# An antibody Fv against an Fe2OG dioxygenase domain-containing protein

## The starting design

The starting design was an antibody Fv of 221 residues, modelled against an Fe2OG dioxygenase domain-containing protein from Verrucomicrobiota (possibly a single domain of it). All structures and effects on binding described here came from structure prediction, and none was measured in a laboratory.

Target sequence: MEELLEGMDRHGWATMPGCVGDEDSRRLRRECQDACDLGAFHQAGVGRGDGTAVRAEIRSDRVLWLQPGEEAVEQAIYLAKLELVRLALNRRFFLGLFDFEGHFAIYPEGGFYKPHLDRHSGTTARVVTVILYLNPDWQAGDGGELKLWTNSGEQSGDFELIEPRMGTIVCFMAGEFWHEVLPATKERMSITGWFRQR

Starting design: VH: QVQLQQSDAELVKPGASVKISCKASGYNFVDDLLHWAKQKPEQGLEWIGYIYVRIGKTKYNEKFKGKATLTADKSSSTAYMQLNSLTSEDSAVYFCKRIKDDHWGQGTTLTVSS VL: DIQMTQSPASLSVSVGETVTITCRASENINDNLAWYQQKQGKSPQLLVYAASNLEDGVPSRFSGSGSGTQYSLKINSLQSEDFGSYYCQHYLKSPFTFGGGTRLEIK

Residues are numbered sequentially along each chain, not by an antibody numbering scheme. Binder residues are marked VH or VL.

The Fv sat mostly on target loops. CDR-H2 lay along the target stretch from Gly141 to Glu145, while CDR-H1 and CDR-H3 flanked target Pro183 and formed salt bridges with target Lys147, Glu180 and Lys114. VL Tyr49 and CDR-L2 covered the target loop from Val54 to Glu57, and CDR-L1 reached target Arg62. The two chains met at target Glu109, which was held by VH Tyr50, VH Lys59, VL Ser94 and VL Phe96.

## The VH loops and CDR-L1

The mutant combining VH Asp31 to Tyr with VH Tyr50 to Phe was predicted to bind far less strongly than the starting design. It could not be placed reliably on the target, so its contacts were unknown. VH Asp31 had formed a salt bridge with target Lys147, and VH Tyr50 had hydrogen-bonded to target Glu109 and the backbone of Thr185. The mutations removed the charge and the hydroxyl needed for those bonds, and either loss could have been responsible. The starting design was kept.

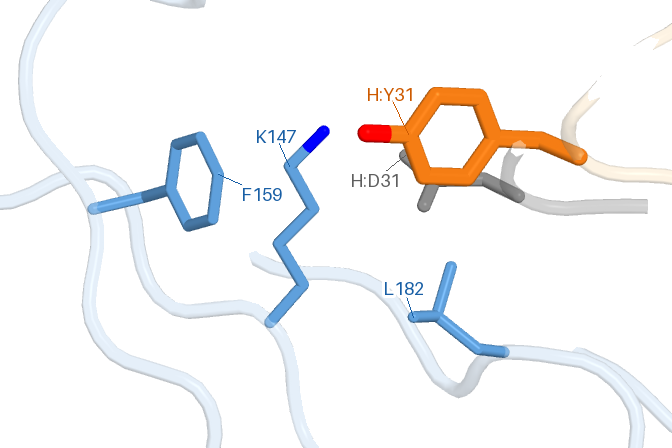
VH Asp31 to Tyr near target Lys147, Phe159 and Leu182, with the old side chain in gray, the new one in orange and target residues in blue. Throughout, dashed lines are the polar contacts of just the one model drawn; the description keeps to bonds found in a majority of the models.

When VH Ile55 to Tyr and VH Lys100 to Leu were introduced, predicted binding improved. VH Tyr55 kept the isoleucine's contact with target Gly141 and also reached Glu145, lying against it and forming a hydrogen bond. VH Lys100 had rested against target Phe112 and Pro183 and paired with Glu180, whereas the leucine only grazed Ala56, Glu57, Ser60 and Phe112. VH Ile99 also lost its packing with target Gly110 and Pro183.

The new hydrogen bond may have helped, as may the removal of a charge that is costly to bury, but the two effects were not separated. Both mutations were carried forward in what became the best design so far.

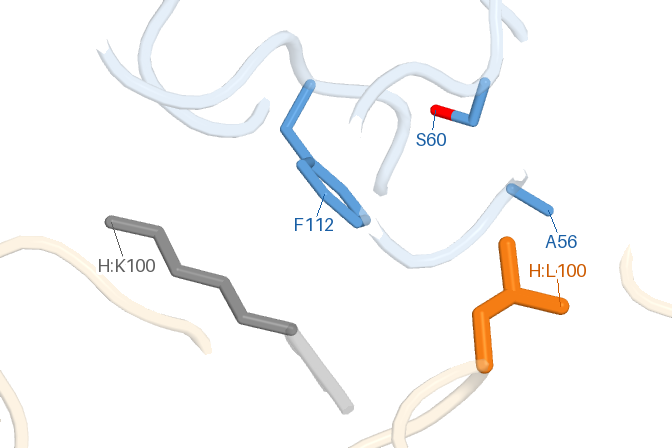
VH Lys100 to Leu near target Ala56, Ser60 and Phe112, with the old binder laid onto the new pose.

As a result of VH Leu33 to Tyr and VL Asn30 to Arg, much of the predicted affinity was lost. No dependable model of the complex emerged. VH Leu33 had fitted against target Pro183, and VL Asn30 had lain against target Arg62, bonding to it through its own backbone. A tyrosine may have crowded the proline, or the new arginine may have repelled Arg62. Neither mutation was kept.

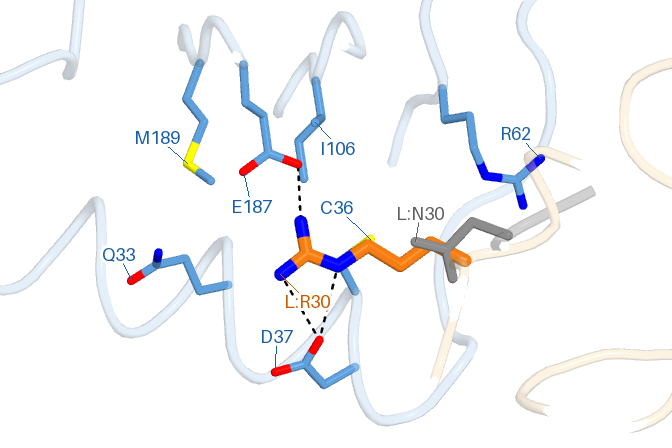
VL Asn30 to Arg among target Gln33, Cys36, Asp37, Arg62, Ile106, Glu187 and Met189.

The VH Tyr55 to His mutant was predicted to bind much like the best design so far. Histidine gave up the packing against target Glu145 but retained the hydrogen bond to it and the contact with Gly141. Elsewhere, VH Tyr52 settled against target Thr185 and VH Leu100 against Phe112. Either ring can donate a hydrogen bond to a carboxylate, which may explain why they were interchangeable. The tyrosine stayed.

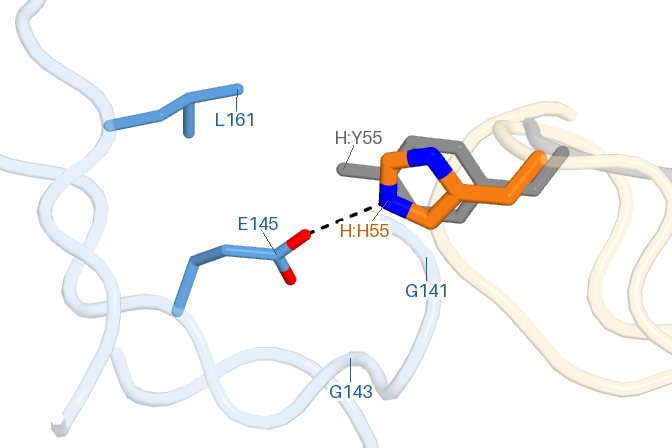
VH Tyr55 to His near target Gly141, Gly143, Glu145 and Leu161.

After VH Leu100 to Phe, the computed affinity was about the same. The larger ring pressed against target Ala56, Ser60 and Phe112, which the leucine had only brushed. Filling this space more completely apparently brought no net benefit, and the leucine was retained.

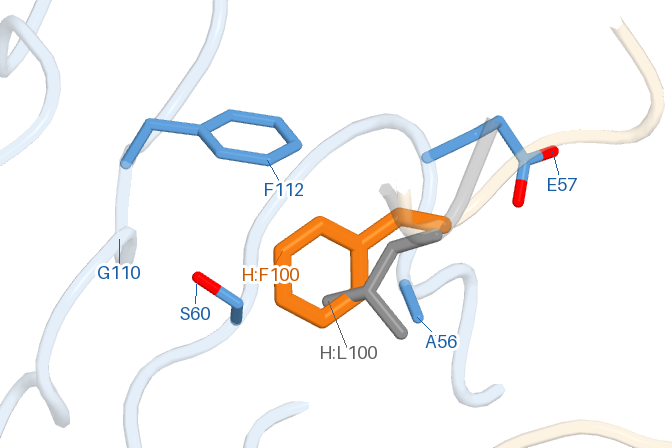
VH Leu100 to Phe near target Ala56, Glu57, Ser60, Gly110 and Phe112.

The binder with VH Asp32 to Ile was predicted to outbind the best design so far, and it replaced that design. The aspartate had made only a glancing contact with target Pro183, and the isoleucine made no lasting contact with the target. However, neighbouring VH Leu33 gained packing with target Gly110, and VH Tyr52 gained a hydrogen bond to the backbone of Pro183. The benefit therefore seemed indirect. Replacing a carboxylate that had no charged partner on the target may have let the surrounding loops seat better.

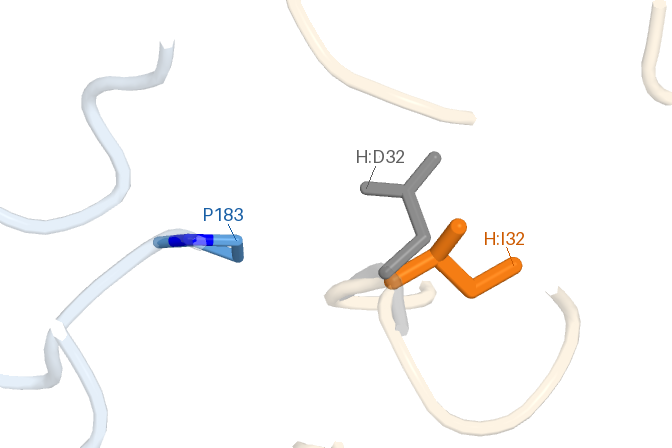
VH Asp32 to Ile beside target Pro183.

## The centre of the site and its flanks

The VL Phe96 to His mutant was predicted to bind less strongly than the best design so far. The phenylalanine had lain against target Glu109, while the smaller, more polar histidine hardly reached it. New contacts appeared between VH Ile99 and target Phe112, VL Asn30 and target Cys36, and VL Asp31 and target Arg62, but they evidently did not compensate. This suggested that the position served Glu109 through nonpolar packing, and the phenylalanine stayed.

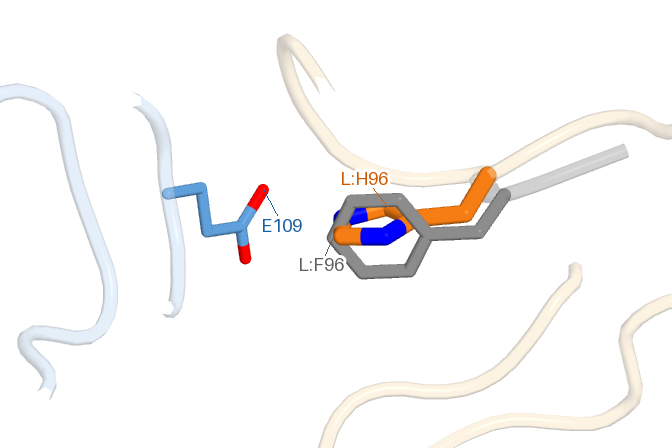
VL Phe96 to His beside target Glu109.

Introducing VH Ile99 to Thr and VH Leu100 to Lys impaired predicted binding. The restored lysine exchanged the leucine's contact with target Ala56 for packing with Phe112 and Pro183, a salt bridge with Glu180 and a backbone hydrogen bond to Lys114. Position 99 stayed marginal, skimming target Gly110 and Pro183 in place of Phe112. Meanwhile, VH Leu33 lost target Gly110, and VL Leu92 lost a backbone-to-backbone hydrogen bond with target Glu109.

The lysine's contacts may have come at the cost of the fit around Glu109, although the threonine could also have been responsible. The pair was discarded.

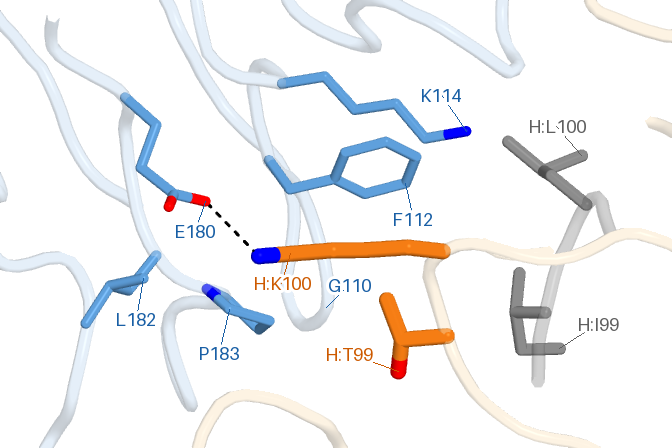
VH Leu100 to Lys and VH Ile99 to Thr near target Gly110, Phe112, Lys114, Glu180, Leu182 and Pro183, with the old binder laid onto the new pose.

With VH Arg54 to Ile and VL Phe96 to Arg, a large amount of predicted affinity was lost. The binder's position became too uncertain to assign contacts. VH Arg54 had sat near the like charge of target Lys147, so replacing it could in principle have eased repulsion, and an arginine at VL 96 could have paired with target Glu109. Given the histidine result, losing the phenylalanine's packing against Glu109 was a plausible cause, though VH Arg54 was not tested alone. Both original residues were retained.

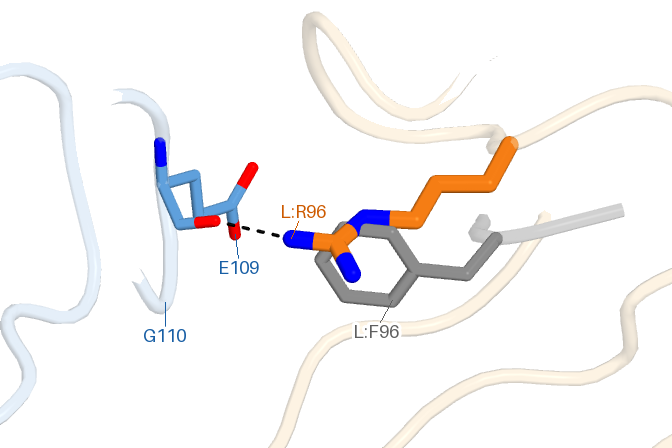
VL Phe96 to Arg near target Glu109 and Gly110.

The mutant with VL Tyr49 to Asn and VL Asp56 to Phe was predicted to be no different in binding from the best design so far. VL Tyr49, a framework residue, had covered target Val54, Arg55 and Ala56 and bonded to the Val54 backbone. The asparagine kept the Ala56 contact and bonded to Glu57, while VL Asn53 took over the bond to Val54. VL Phe56 found no steady partner, removing both a salt bridge with target Arg55 and a close approach to the like-charged Glu57.

Farther away, VH Tyr50 gained contact with target Thr185, while the contacts of VH Leu33 with target Gly110 and VL Leu92 with target Glu109 lapsed. Gains and losses may have cancelled, and the pair was not adopted.

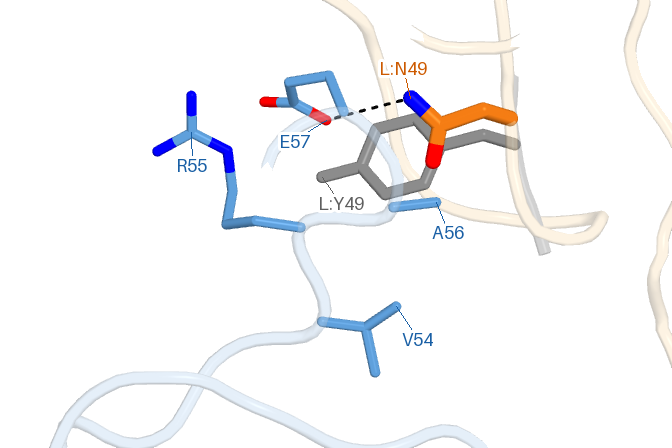
VL Tyr49 to Asn near target Val54, Arg55, Ala56 and Glu57.

After VH Tyr50 to Ser and VH Lys59 to His, the modelled affinity was far lower. The short serine made no stable contact, so the tyrosine's packing and hydrogen bond with target Glu109 disappeared. VH His59 hydrogen-bonded to Glu109 and touched Thr185, but lacked the lysine's salt bridge to the former and its bond to the backbone of the latter. A new bond from VH Tyr52 to target Glu145 did not make up the difference. Weakening the hold on Glu109 was the likely cause, although the share of each mutation was unknown. Neither was carried forward.

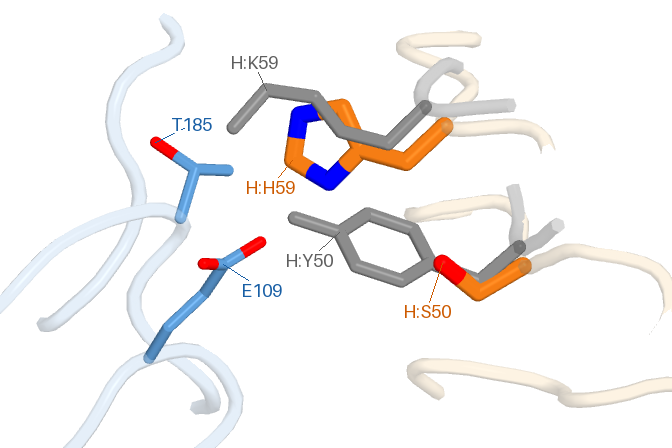
VH Lys59 to His and VH Tyr50 to Ser near target Glu109 and Thr185.

## CDR-L2, CDR-L1 and CDR-H1

The binder with VL Asp56 to Glu matched the best design so far in predicted binding. The aspartate had paired with target Arg55 while sitting close to Glu57, and the longer glutamate only brushed Arg55. As with phenylalanine at this position, the salt bridge seemed dispensable, perhaps because nearby repulsion had offset it. The aspartate remained.

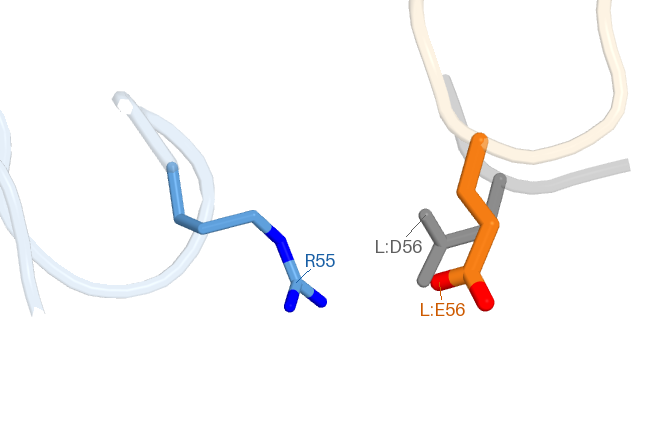
VL Asp56 to Glu beside target Arg55.

The VL Asn30 to His mutant was expected to bind about as strongly as the best design so far. Histidine still lay against target Arg62, but the backbone hydrogen bond was gone, as was the salt bridge from neighbouring VL Asp31 to Arg62. These polar contacts apparently contributed little overall. The mutation was not kept.

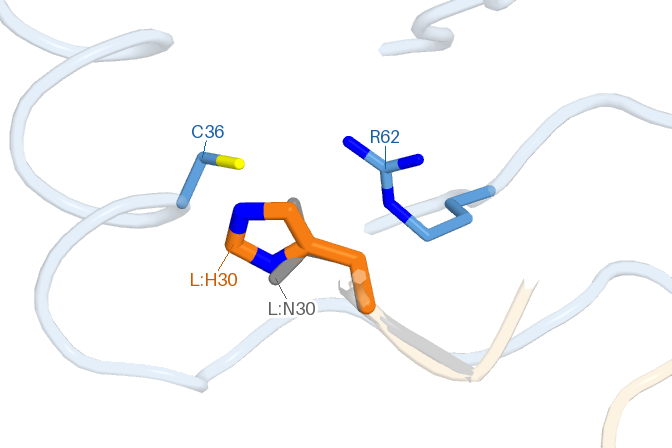
VL Asn30 to His near target Cys36 and Arg62.

Introducing VH Asn28 to Thr and VH Leu34 to Met left predicted binding essentially unchanged. Neither original residue had a persistent target contact. The threonine just reached target Lys147, the methionine stayed off the interface, and VH Tyr50 gained contact with target Thr185. Little change was consistent with conservative substitutions outside the main contact area, and neither was adopted.

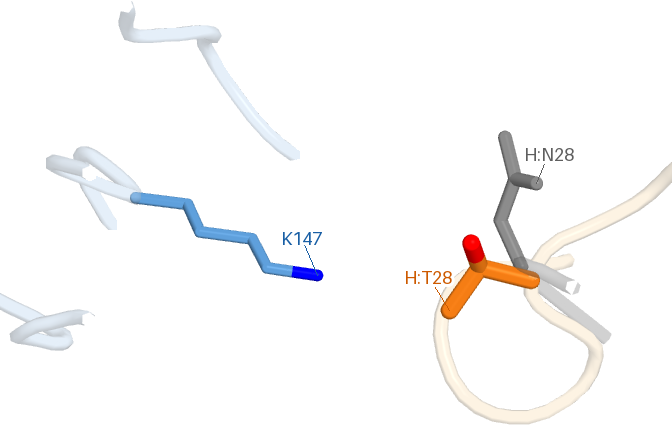
VH Asn28 to Thr beside target Lys147.

As a result of VL Tyr49 to Gly, predicted affinity was neither appreciably gained nor lost. Removing the side chain reduced a broad contact with target Val54, Arg55 and Ala56 to a faint one with Ala56. As in the asparagine mutant, VL Asn53 picked up the hydrogen bond to the Val54 backbone, which may have cushioned the loss. The tyrosine was left in place, although it appeared nonessential.

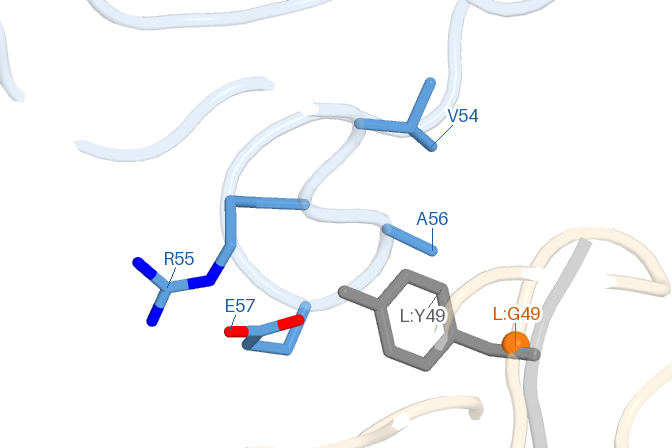
VL Tyr49 to Gly near target Val54, Arg55, Ala56 and Glu57.

The mutant with VL Asn30 to His and VL Glu55 to Ala was predicted to be on a par with the best design so far. The histidine lay against target Cys36 and Arg62, again without the backbone hydrogen bond or the VL Asp31 salt bridge, and VL Asn32 gained contact with target Pro108. The alanine removed a negative charge close to target Glu57 and made no steady contact itself. Since the histidine alone had been neutral, relieving this repulsion seemed to offer little. The pair was not retained.

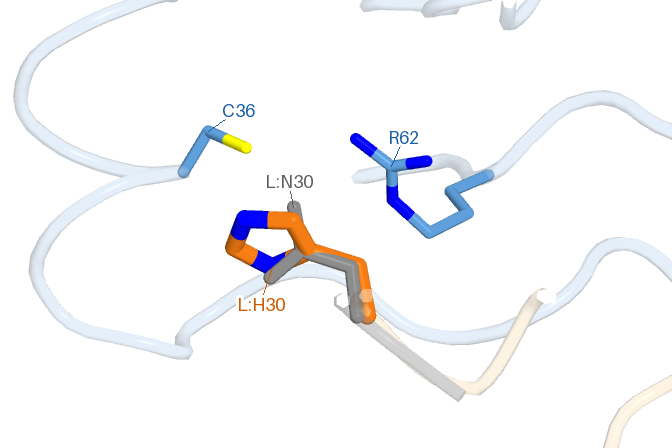
VL Asn30 to His, from the mutant that also carried VL Glu55 to Ala, near target Cys36 and Arg62.

## The final design

The best design overall carried VH Asp32 to Ile, VH Ile55 to Tyr and VH Lys100 to Leu, with VL unchanged. It was predicted to bind far better than the starting design, and its interface was modelled with confidence.

Final design: VH: QVQLQQSDAELVKPGASVKISCKASGYNFVDILLHWAKQKPEQGLEWIGYIYVRYGKTKYNEKFKGKATLTADKSSSTAYMQLNSLTSEDSAVYFCKRILDDHWGQGTTLTVSS VL: DIQMTQSPASLSVSVGETVTITCRASENINDNLAWYQQKQGKSPQLLVYAASNLEDGVPSRFSGSGSGTQYSLKINSLQSEDFGSYYCQHYLKSPFTFGGGTRLEIK

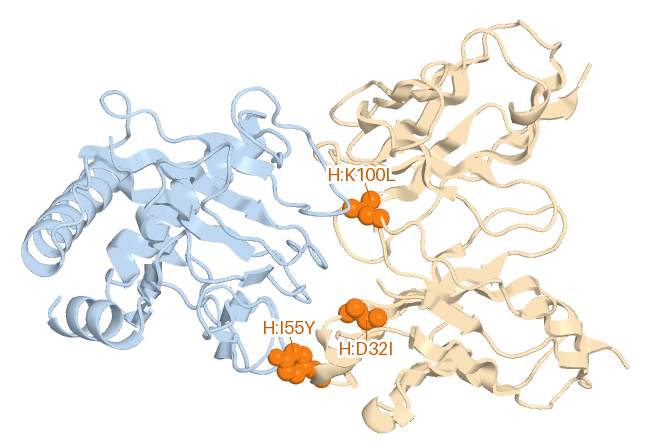
The whole final complex, with the target in pale blue, the binder in pale orange and the side chains that differ from the start as orange spheres.

## What the target wants from a binder

The predictions favored an intact set of partners around target Glu109: a hydrogen-bonding aromatic at VH 50, a positive side chain at VH 59 and a nonpolar ring at VL 96, with VL Leu92 and Ser94 adding hydrogen bonds. Every mutant that altered VH 50, VH 59 or VL 96 was predicted to fare worse, though only VL Phe96 was changed alone.

Elsewhere, the predictions favored a ring able to hydrogen-bond to target Glu145 at VH 55 (Tyr or His) and a hydrophobic side chain at VH 100 (Leu or Phe), preferences that first arose together. Isoleucine was favored over aspartate at VH 32. VH Tyr52 at target Pro183 and VH Lys57 at target Asp142 also supported the modelled interface but were never varied.

The predictions argued against a polar or charged residue at VL 96. Paired mutations also gave reason for caution about tyrosine at VH 31 or VH 33, arginine at VL 30, isoleucine at VH 54, and threonine at VH 99 with lysine at VH 100. VL 49, 55 and 56, facing the target loop from Val54 to Glu57, tolerated the substitutions tried but yielded no predicted gain.